A phenylalanine sits on a strand of translation initiation factor IF-1, with a proline beside it and glutamates nearby. Its ring marks the site approached by an antibody Fv, whose heavy and light chains are numbered sequentially here, not by an antibody scheme.

The target: MTKEEVLEFPGIVTELLPNATFRVKLENEHEIIAHTAGRMRKNRIRVLAGDKVLVEMTPYDLTKGRITYRFK

The starting antibody: VH: QVQLQQPGAELVKPGASVKLSCKASGYSLTYFSMNWVKQRPGQGLEWIGNVRQKDGDINYNEKFKNKATLTVDTSSSTAYMQLSSLTSDDSAFYYCVREFLFTFDYWGQGTLVTVSA VL: EIVMTQAAPSVPVTPGESVSISCRSSKSLLRIAGLIELNWFLQRPGQSPQLLIYRASNRFSGVPDRFSGSGSETAFTLRTSRVEAEDVGVYYCMQGYDDQYTFGSGTKLELK

Structure prediction before any mutation:
């Protein structure tokens, strides 16, 4: 596995948090704190509790991520 | 809930090929690597390889690179492993296994492949 | 290739005893971020393996709290307190550090 590997998983936003961050629940009750990707903010895509999202993570911190997509 | 369904057994002749199936339910195959593991009866576990559909990433254990071919059909939620040029050394249980965050969290029940003349 | 070694092929136990099972890796399983990529599985007779412990010390959902894992870099221990009949089976360690996953040879827990 390379240092540059990006992990990508679907999840559900469970909570909106201060400073434009979000609690997202993945499989096996795994939770992360995520922020939206710059391209989502540029495209004015709003994220709410209950939304299904795609998150990017790195192998070296499995508690943090970046929301890159909102499913319909 | 996550389930991986495999047929219980396959009886095949030496020299033939077999295509093993693993039907996934309760999650999307697209984002999670599906792994395959070999276990000869009464023996230990050997990792064969995995596939992640999202990016087409396929990895093989070198021992199995010329034996196994891994594919995924997301429209049917089914992963496949084809084993070629079968010999008695290929007689074993074969498990499909979901990978999440570098762990093997859900296992199929296994398919017993018996290679017999 | 990362070689996983379980030196004891079997461990006889009496119900109610505490037991430890060891696993060693040929290379450090410690990632830069401090995560240890060592997993433990139990295979009961006639069943497929099931995940017990991930990342050295984290208990998978539904696993009784009498199971615990510990270890560092290359040396790892699975402990189960007050062994029960359902704990009989073969325990495997596995490294999740690189893209060439490897298992230990297994340690069979047997009732005396």
């Amino acid at each position: 596995m390379t240092k540059e590997e990006v992990l990508e998983f679907p999840g559900i936003v469970t909570e909106l948090l201060p400073n434009a961050t979000f609690r997202v629940k993945l499989e096996n009750e795994h939770e992360i704190i995520a922020h939206t990707a710059g391209r989502m903010r540029k495209n004015r895509i709003r994220v709410l509790a209950g939304d299904k999202v795609l998150v990017e993570m790195t192998p070296y911190d499995l508690t943090k991520g970046r929301i890159t997509y909102r499913f319909k | 809930q996550v389930q991986l369904q495999q047929p219980g057994a396959e009886l095949v002749k030496p020299g033939a090929s077999v295509k093993l199936s693993c039907k996934a339910s309760g999650y999307s195959l697209t984002y999670f690597s599906m792994n395959w593991v070999k276990q000869r009866p009464g023996q230990g576990l050997e990792w064969i390889g995995n596939v992640r559909q999202k990016d087409g990433d396929i990895n093989y254990n070198e021992k199995f690179k010329n034996k196994a071919t891994l594919t995924v059909d997301t429209s049917s939620s089914t992963a496949y492993m084809q084993l070629s040029s079968l010999t008695s050394d290929d007689s074993a249980f074969y498990y499909c296994v979901r990978e999440f965050l570098f762990t093997f969290d859900y296992w199929g029940q296994g398919t017993l492949v018996t290679v017999s003349a | 290739e990362i070689v996983m070694t379980q030196a004891a092929p079997s461990v006889p136990v009496t119900p109610g005893e505490s037991v430890s099972i060891s696993c060693r890796s040929s290379k450090s399983l410690l990632r830069i971020a401090g995560l240890i990529e060592l997993n433990w599985f139990l295979q009961r007779p006639g069943q497929s393996p099931q995940l017990l412990i991930y990342r050295a010390s984290n208990r998978f959902s539904g696993v009784p709290d009498r199971f615990s894992g510990s270890g560092s870099e290359t040396a790892f221990t699975l402990r189960t307190s007050r062994v029960e009949a359902e704990d009989v089976g073969v325990y495997y360690c596995m490294q999740g550090y690189d893209d060439q996953y490897t298992f230990g040879s297994g340690t069979k827990l047997e009732l005396k």

Every structure and outcome below comes from comparing computed predictions, not from measurement. Antibody residues are marked heavy or light, and all others belong to the target.

At the start, heavy Tyr31, Phe32, Phe100 and Leu101 gather around the target's Phe9 and Pro10. Heavy Arg98 forms a salt bridge with Glu27, while the light chain reaches Asn28, Tyr60 and Leu62. Each design is built on the best so far, which we call the baseline.

Does heavy D105Q damage the interface? Yes, predicted binding suffers. Heavy Asp105 hydrogen-bonds to the target's Asn28, whereas the longer, neutral glutamine only grazes Glu27 and Asn28. The pose shifts, adding contacts that include a salt bridge from heavy Lys54 to Glu56, but losing packing at Glu27, Tyr60 and Leu62. The aspartate may help position the antibody.

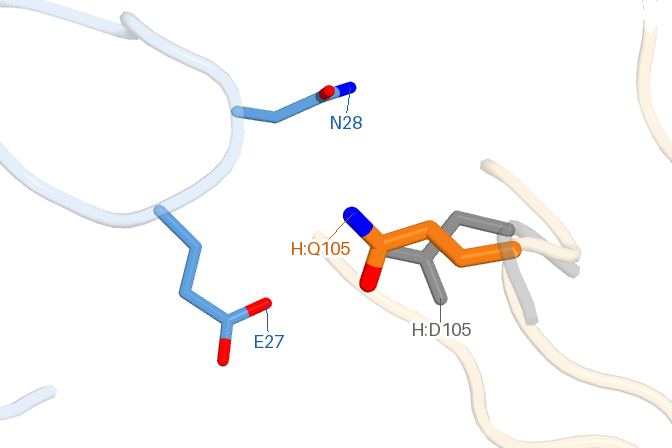
Heavy D105Q beside target Glu27 and Asn28, with the old side chain gray, the new one orange and target residues blue. These views use one predicted model apiece and draw its polar contacts as dashes; the text follows the consensus of the predictions, so the two can differ.

Does light D99S undermine what the baseline does well? No, it builds on it, improving predicted binding. This CDR-L3 aspartate only brushes the target's Met1, and serine has no lasting contact. Light Ala33 also loses its packing on Tyr60, so the contacts do not explain the gain. The serine joins the baseline.

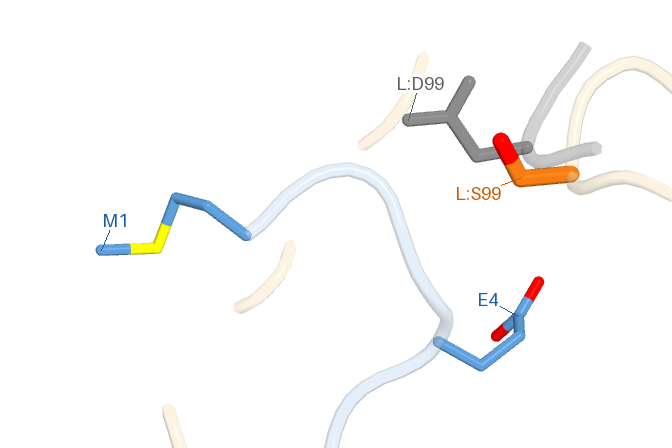
Light D99S with target Met1 and Glu4.

True or false: heavy Y31W costs the antibody some binding? False; predicted binding is about the same. At this CDR-H1 position, tryptophan rests on the target's Pro10 and Leu54 just as tyrosine does, suggesting that either ring can cover these nonpolar side chains. Extra packing appears elsewhere, at Asp61 and Leu62, but the baseline keeps its tyrosine.

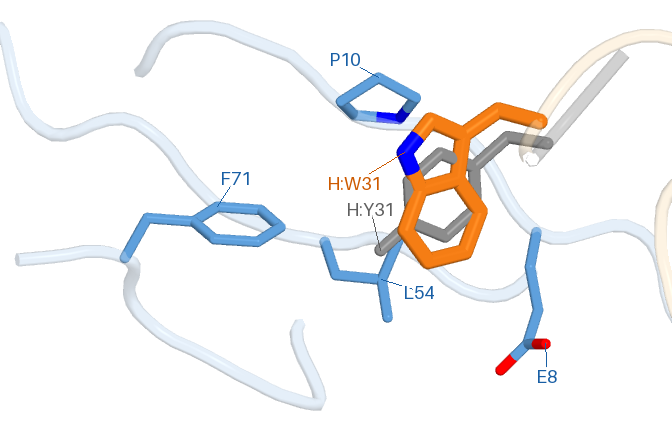
Heavy Y31W with target Glu8, Pro10, Leu54 and Phe71.

Is light R55Q an improvement? No, it is a predicted regression. Light Arg55, in CDR-L2, lies against the target's Leu62, which glutamine hardly reaches. Arginine offers a long packing surface as well as a charge, and that reach may be what matters beside a leucine.

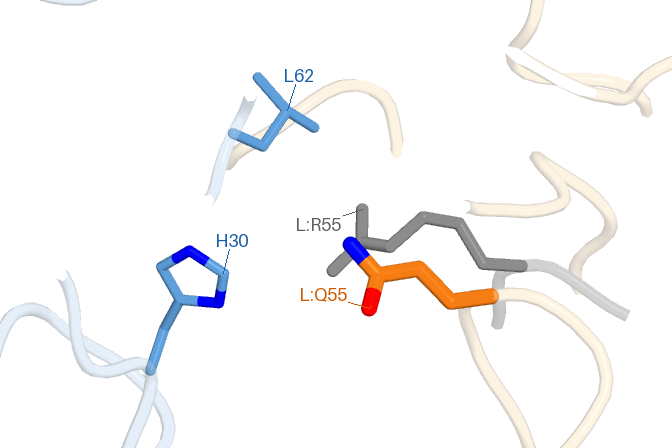
Light R55Q with target His30 and Leu62.

Should heavy Y31G and F32H go into an affinity-maturation round? No; together they weaken modelled binding. Glycine makes a backbone-to-backbone hydrogen bond with the target's Glu8 but has no side chain to cover Pro10 and Leu54. Histidine trades packing on Phe9, Pro10 and Glu27 for a hydrogen bond to Glu27. Although heavy Thr30 now meets Pro10, the new contacts apparently cannot replace the lost aromatic packing.

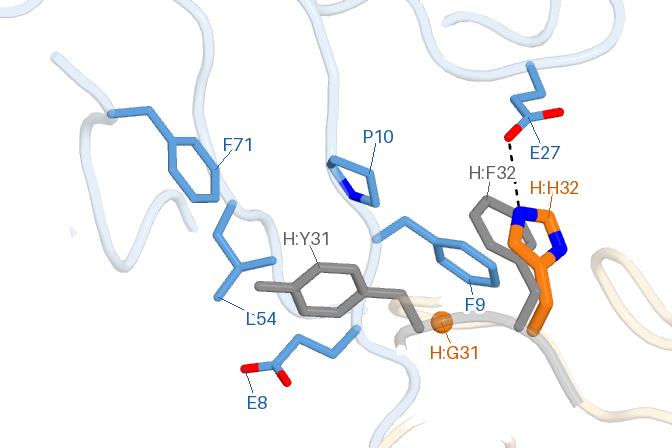
Heavy Y31G and F32H with target Glu8, Phe9, Pro10, Glu27 and Leu54.

Do heavy L101D and light S99N harm the interface? Yes, predicted binding suffers badly, and the antibody cannot be placed reliably. In the baseline, heavy Leu101 of CDR-H3 nestles against the target's Phe9, His30 and Leu62, while light Ser99 has no stable partner. Burying a carboxylate among those largely nonpolar neighbors is a plausible cause, though neither substitution is tested alone.

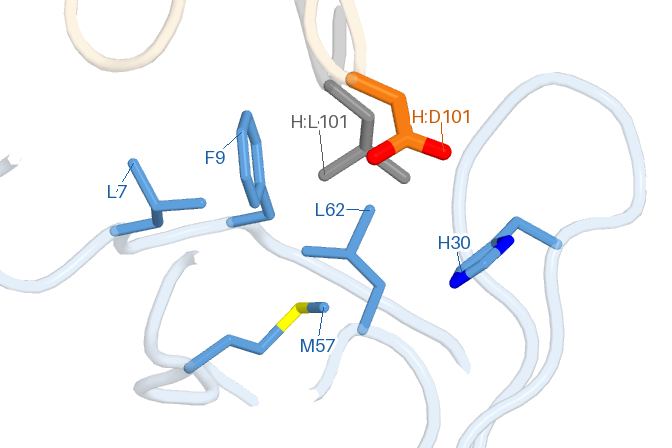
Heavy L101D, laid onto the earlier pose, with target Phe9, His30 and Leu62.

Do heavy F100M and light E37M undercut the baseline? Yes, and the predicted loss is large. Heavy Phe100, in CDR-H3, spans the target's Phe9, Leu26, Glu27, Asn28 and His30. Methionine lets go of Asn28 and His30, and heavy Arg98 loses its packing on Glu27. Light position 37 only skims Leu62 either way. This hints that a flexible hydrophobic chain is a poor stand-in for a broad ring, though the light substitution could contribute.

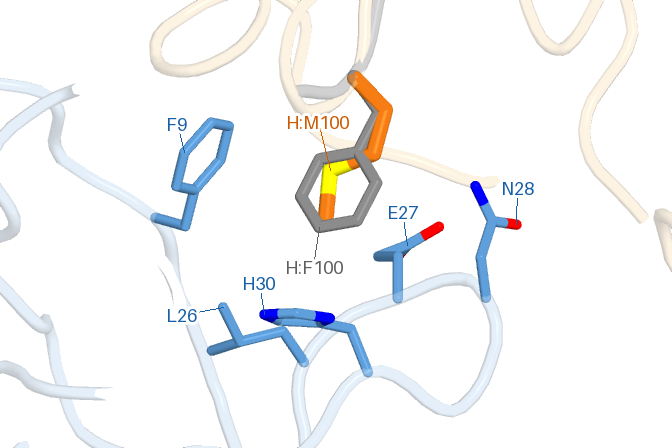
Heavy F100M with target Phe9, Leu26, Glu27, Asn28 and His30.

True or false: heavy S28D with heavy F32Y sacrifices some binding? False; the pair gains predicted binding. Heavy position 28 makes no steady contact before or after, and tyrosine keeps the phenylalanine's packing on the target's Phe9, Pro10 and Glu27. The contacts reveal neither the reason nor which substitution helps. Both CDR-H1 changes enter the baseline.

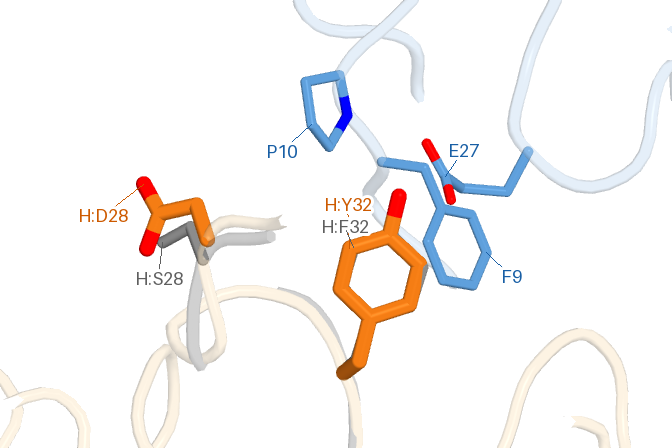
Heavy F32Y and S28D with target Phe9, Pro10 and Glu27.

Do heavy R52W and light L35E improve binding? No, the prediction is a step backward. In CDR-H2, tryptophan loses the arginine's faint touch on the target's Val6. In CDR-L1, glutamate keeps the leucine's packing on Leu62 and adds a hydrogen bond to its backbone, but brings a negative charge close to Asp61. Heavy Leu101 also slips off Leu62. Repulsion may be part of the cost.

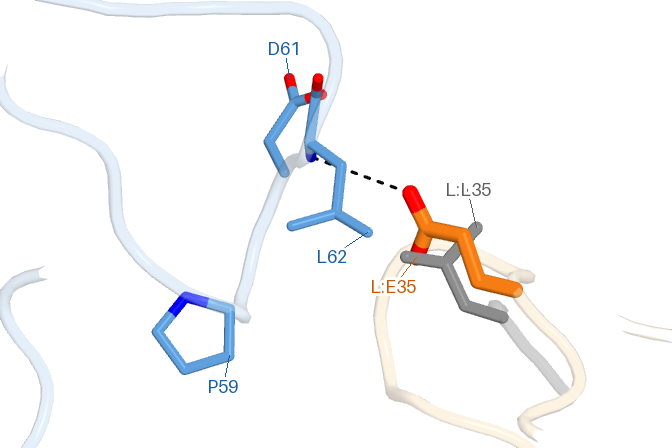
Light L35E with target Pro59, Asp61 and Leu62.

Does heavy K54H belong in a maturation round? No; it is expected to weaken binding. Heavy Lys54, in CDR-H2, just grazes the target's Glu8. Histidine packs against Val6 instead, and heavy Gln53 gains a hydrogen bond to the Glu8 backbone. These added contacts do not explain the decline, but a positive charge may be worth more near this acidic stretch.

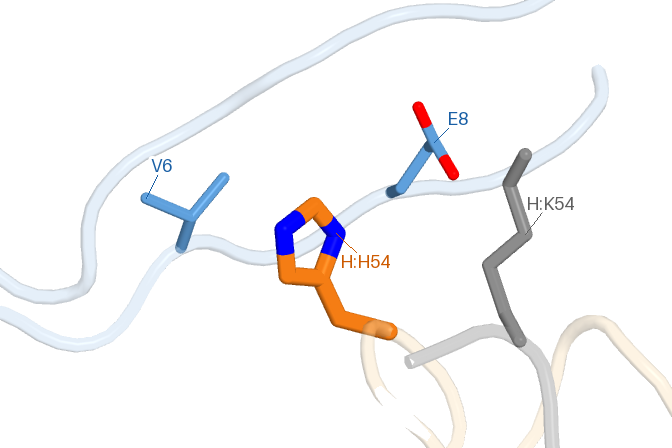
Heavy K54H with target Val6 and Glu8, the old antibody laid onto the new pose.

Would heavy Y31L and Y32E damage the interface? Yes, predicted binding falls sharply, and no dependable pose emerges. The baseline's tyrosines together cover the target's Phe9, Pro10, Glu27 and Leu54. This design removes both rings and puts an acid where Glu27 would be its neighbor, so lost packing and repulsion could both play a part.

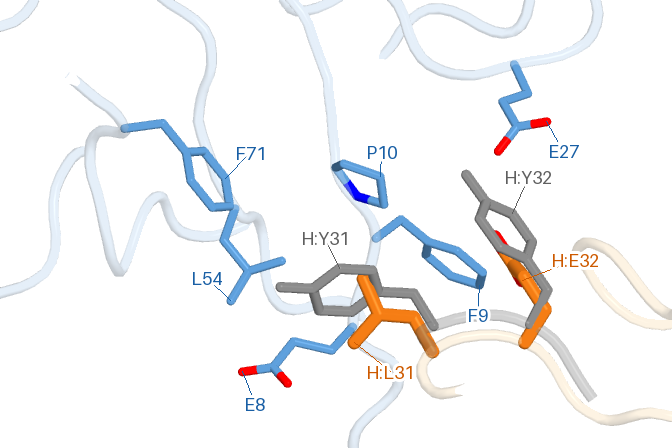
Heavy Y31L and Y32E with target Phe9, Pro10, Glu27 and Leu54.

Do heavy R52F and light F60M erode the baseline's strengths? Yes, severely, according to the prediction. The heavy substitution gives up a glancing contact with the target's Val6, while the CDR-L2 methionine packs against Asn28, which the original ring only brushed. So large a drop is not evident from the contacts. Both designs with an aromatic at heavy position 52 lose ground, but each carries a second substitution.

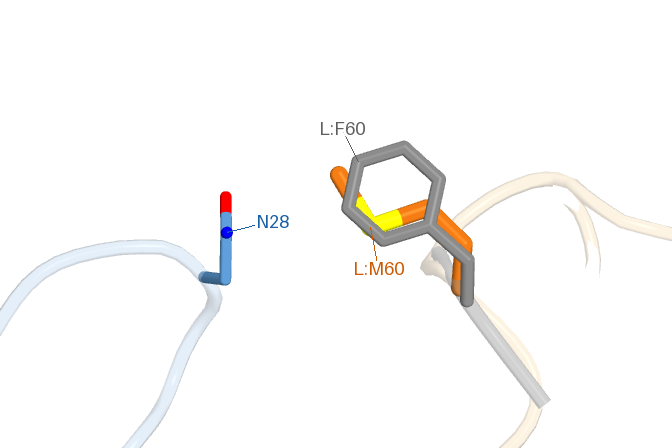
Light F60M with target Asn28.

True or false: heavy F100H with heavy Y106T costs binding? True, much predicted binding is lost. Histidine holds on to the target's Phe9 and Glu27 but not Leu26, Asn28 or His30, and threonine loses the tyrosine's marginal contact with Asn28. As with methionine, reduced coverage at heavy position 100 is a likely contributor, here from a smaller, more polar ring.

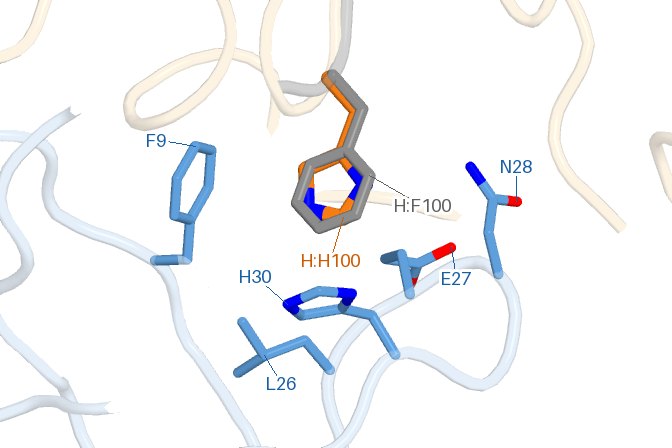
Heavy F100H with target Phe9, Leu26, Glu27, Asn28 and His30.

Does heavy Y31W with light R31S represent an improvement? Yes, a predicted one, and both join the baseline. Tryptophan adds the target's Glu8 to its packing on Pro10 and Leu54, while the CDR-L1 serine drops the arginine's faint contact with Pro59. Elsewhere, heavy Arg52 gains a salt bridge to Glu5, and packing grows at Asn28 and Tyr60 but recedes at Pro59 and Leu62. Tryptophan alone was neutral earlier, so the gain may depend on the serine or on the intervening CDR-H1 changes.

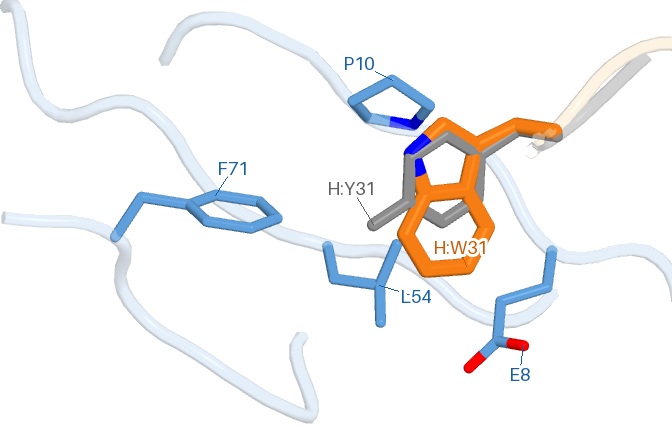
Heavy Y31W with target Glu8, Pro10, Leu54 and Phe71.

Should heavy R98H and light Y97Q go forward for maturation? No; they greatly reduce predicted binding. At the base of CDR-H3, histidine leans on the target's Asn28 and loses the arginine's salt bridge to Glu27. Heavy Tyr32 and Phe100 also lose their packing on Glu27, although heavy Tyr27 and Asp28 pick up contacts there. Light position 97 only grazes Lys3 either way, making the broken charge pair the likelier cause.

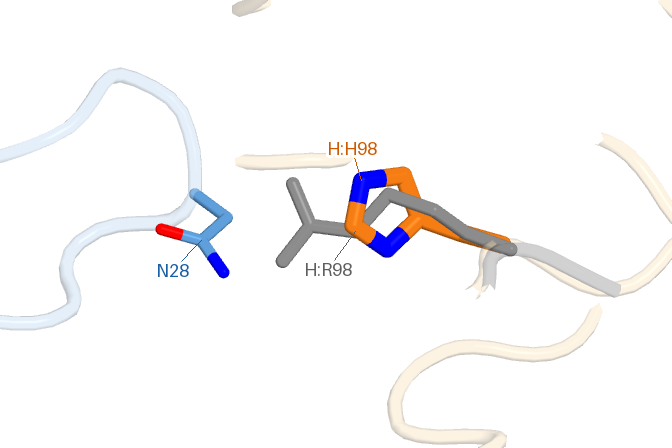
Heavy R98H with target Asn28, the old antibody laid onto the new pose.

The best design overall carries heavy S28D, Y31W and F32Y with light R31S and D99S. Its interface is modelled with confidence, and its predicted binding is far better than that of the starting antibody.

Its sequence: VH: QVQLQQPGAELVKPGASVKLSCKASGYDLTWYSMNWVKQRPGQGLEWIGNVRQKDGDINYNEKFKNKATLTVDTSSSTAYMQLSSLTSDDSAFYYCVREFLFTFDYWGQGTLVTVSA VL: EIVMTQAAPSVPVTPGESVSISCRSSKSLLSIAGLIELNWFLQRPGQSPQLLIYRASNRFSGVPDRFSGSGSETAFTLRTSRVEAEDVGVYYCMQGYDSQYTFGSGTKLELK

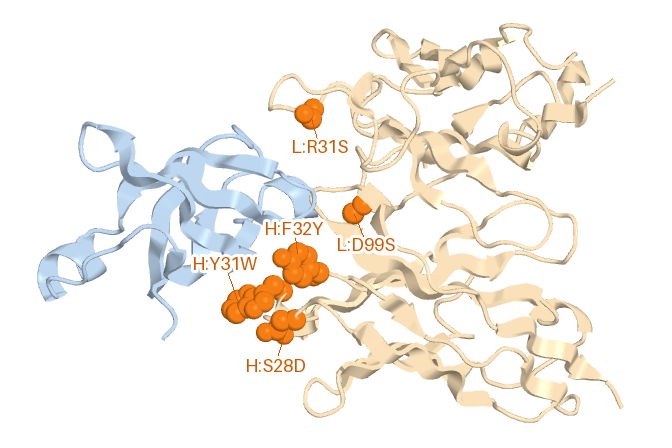
The final complex, with the target pale blue, the antibody pale orange and side chains that differ from the start as orange spheres.

The predictions favor an aromatic and nonpolar core around the target's Phe9 and Pro10. That means tyrosine or tryptophan at heavy position 31, phenylalanine or tyrosine at heavy 32, phenylalanine at heavy 100 and leucine at heavy 101. Around this core they favor matched polar partners: heavy Arg98 for Glu27, heavy Asp105 for Asn28, and heavy Arg52 and Lys54, which end up forming salt bridges with Glu5 and Glu8. Light Ile32, Ala33 and Leu35 supply nonpolar packing on the loop bearing Tyr60 and Leu62, and arginine fares better than glutamine at light position 55.

The changes to avoid, with the caution that many were tried only in pairs, are removing or shrinking the core rings, giving up positive charges that face the target's glutamates, and placing acids near its Phe9, Glu27 or Asp61.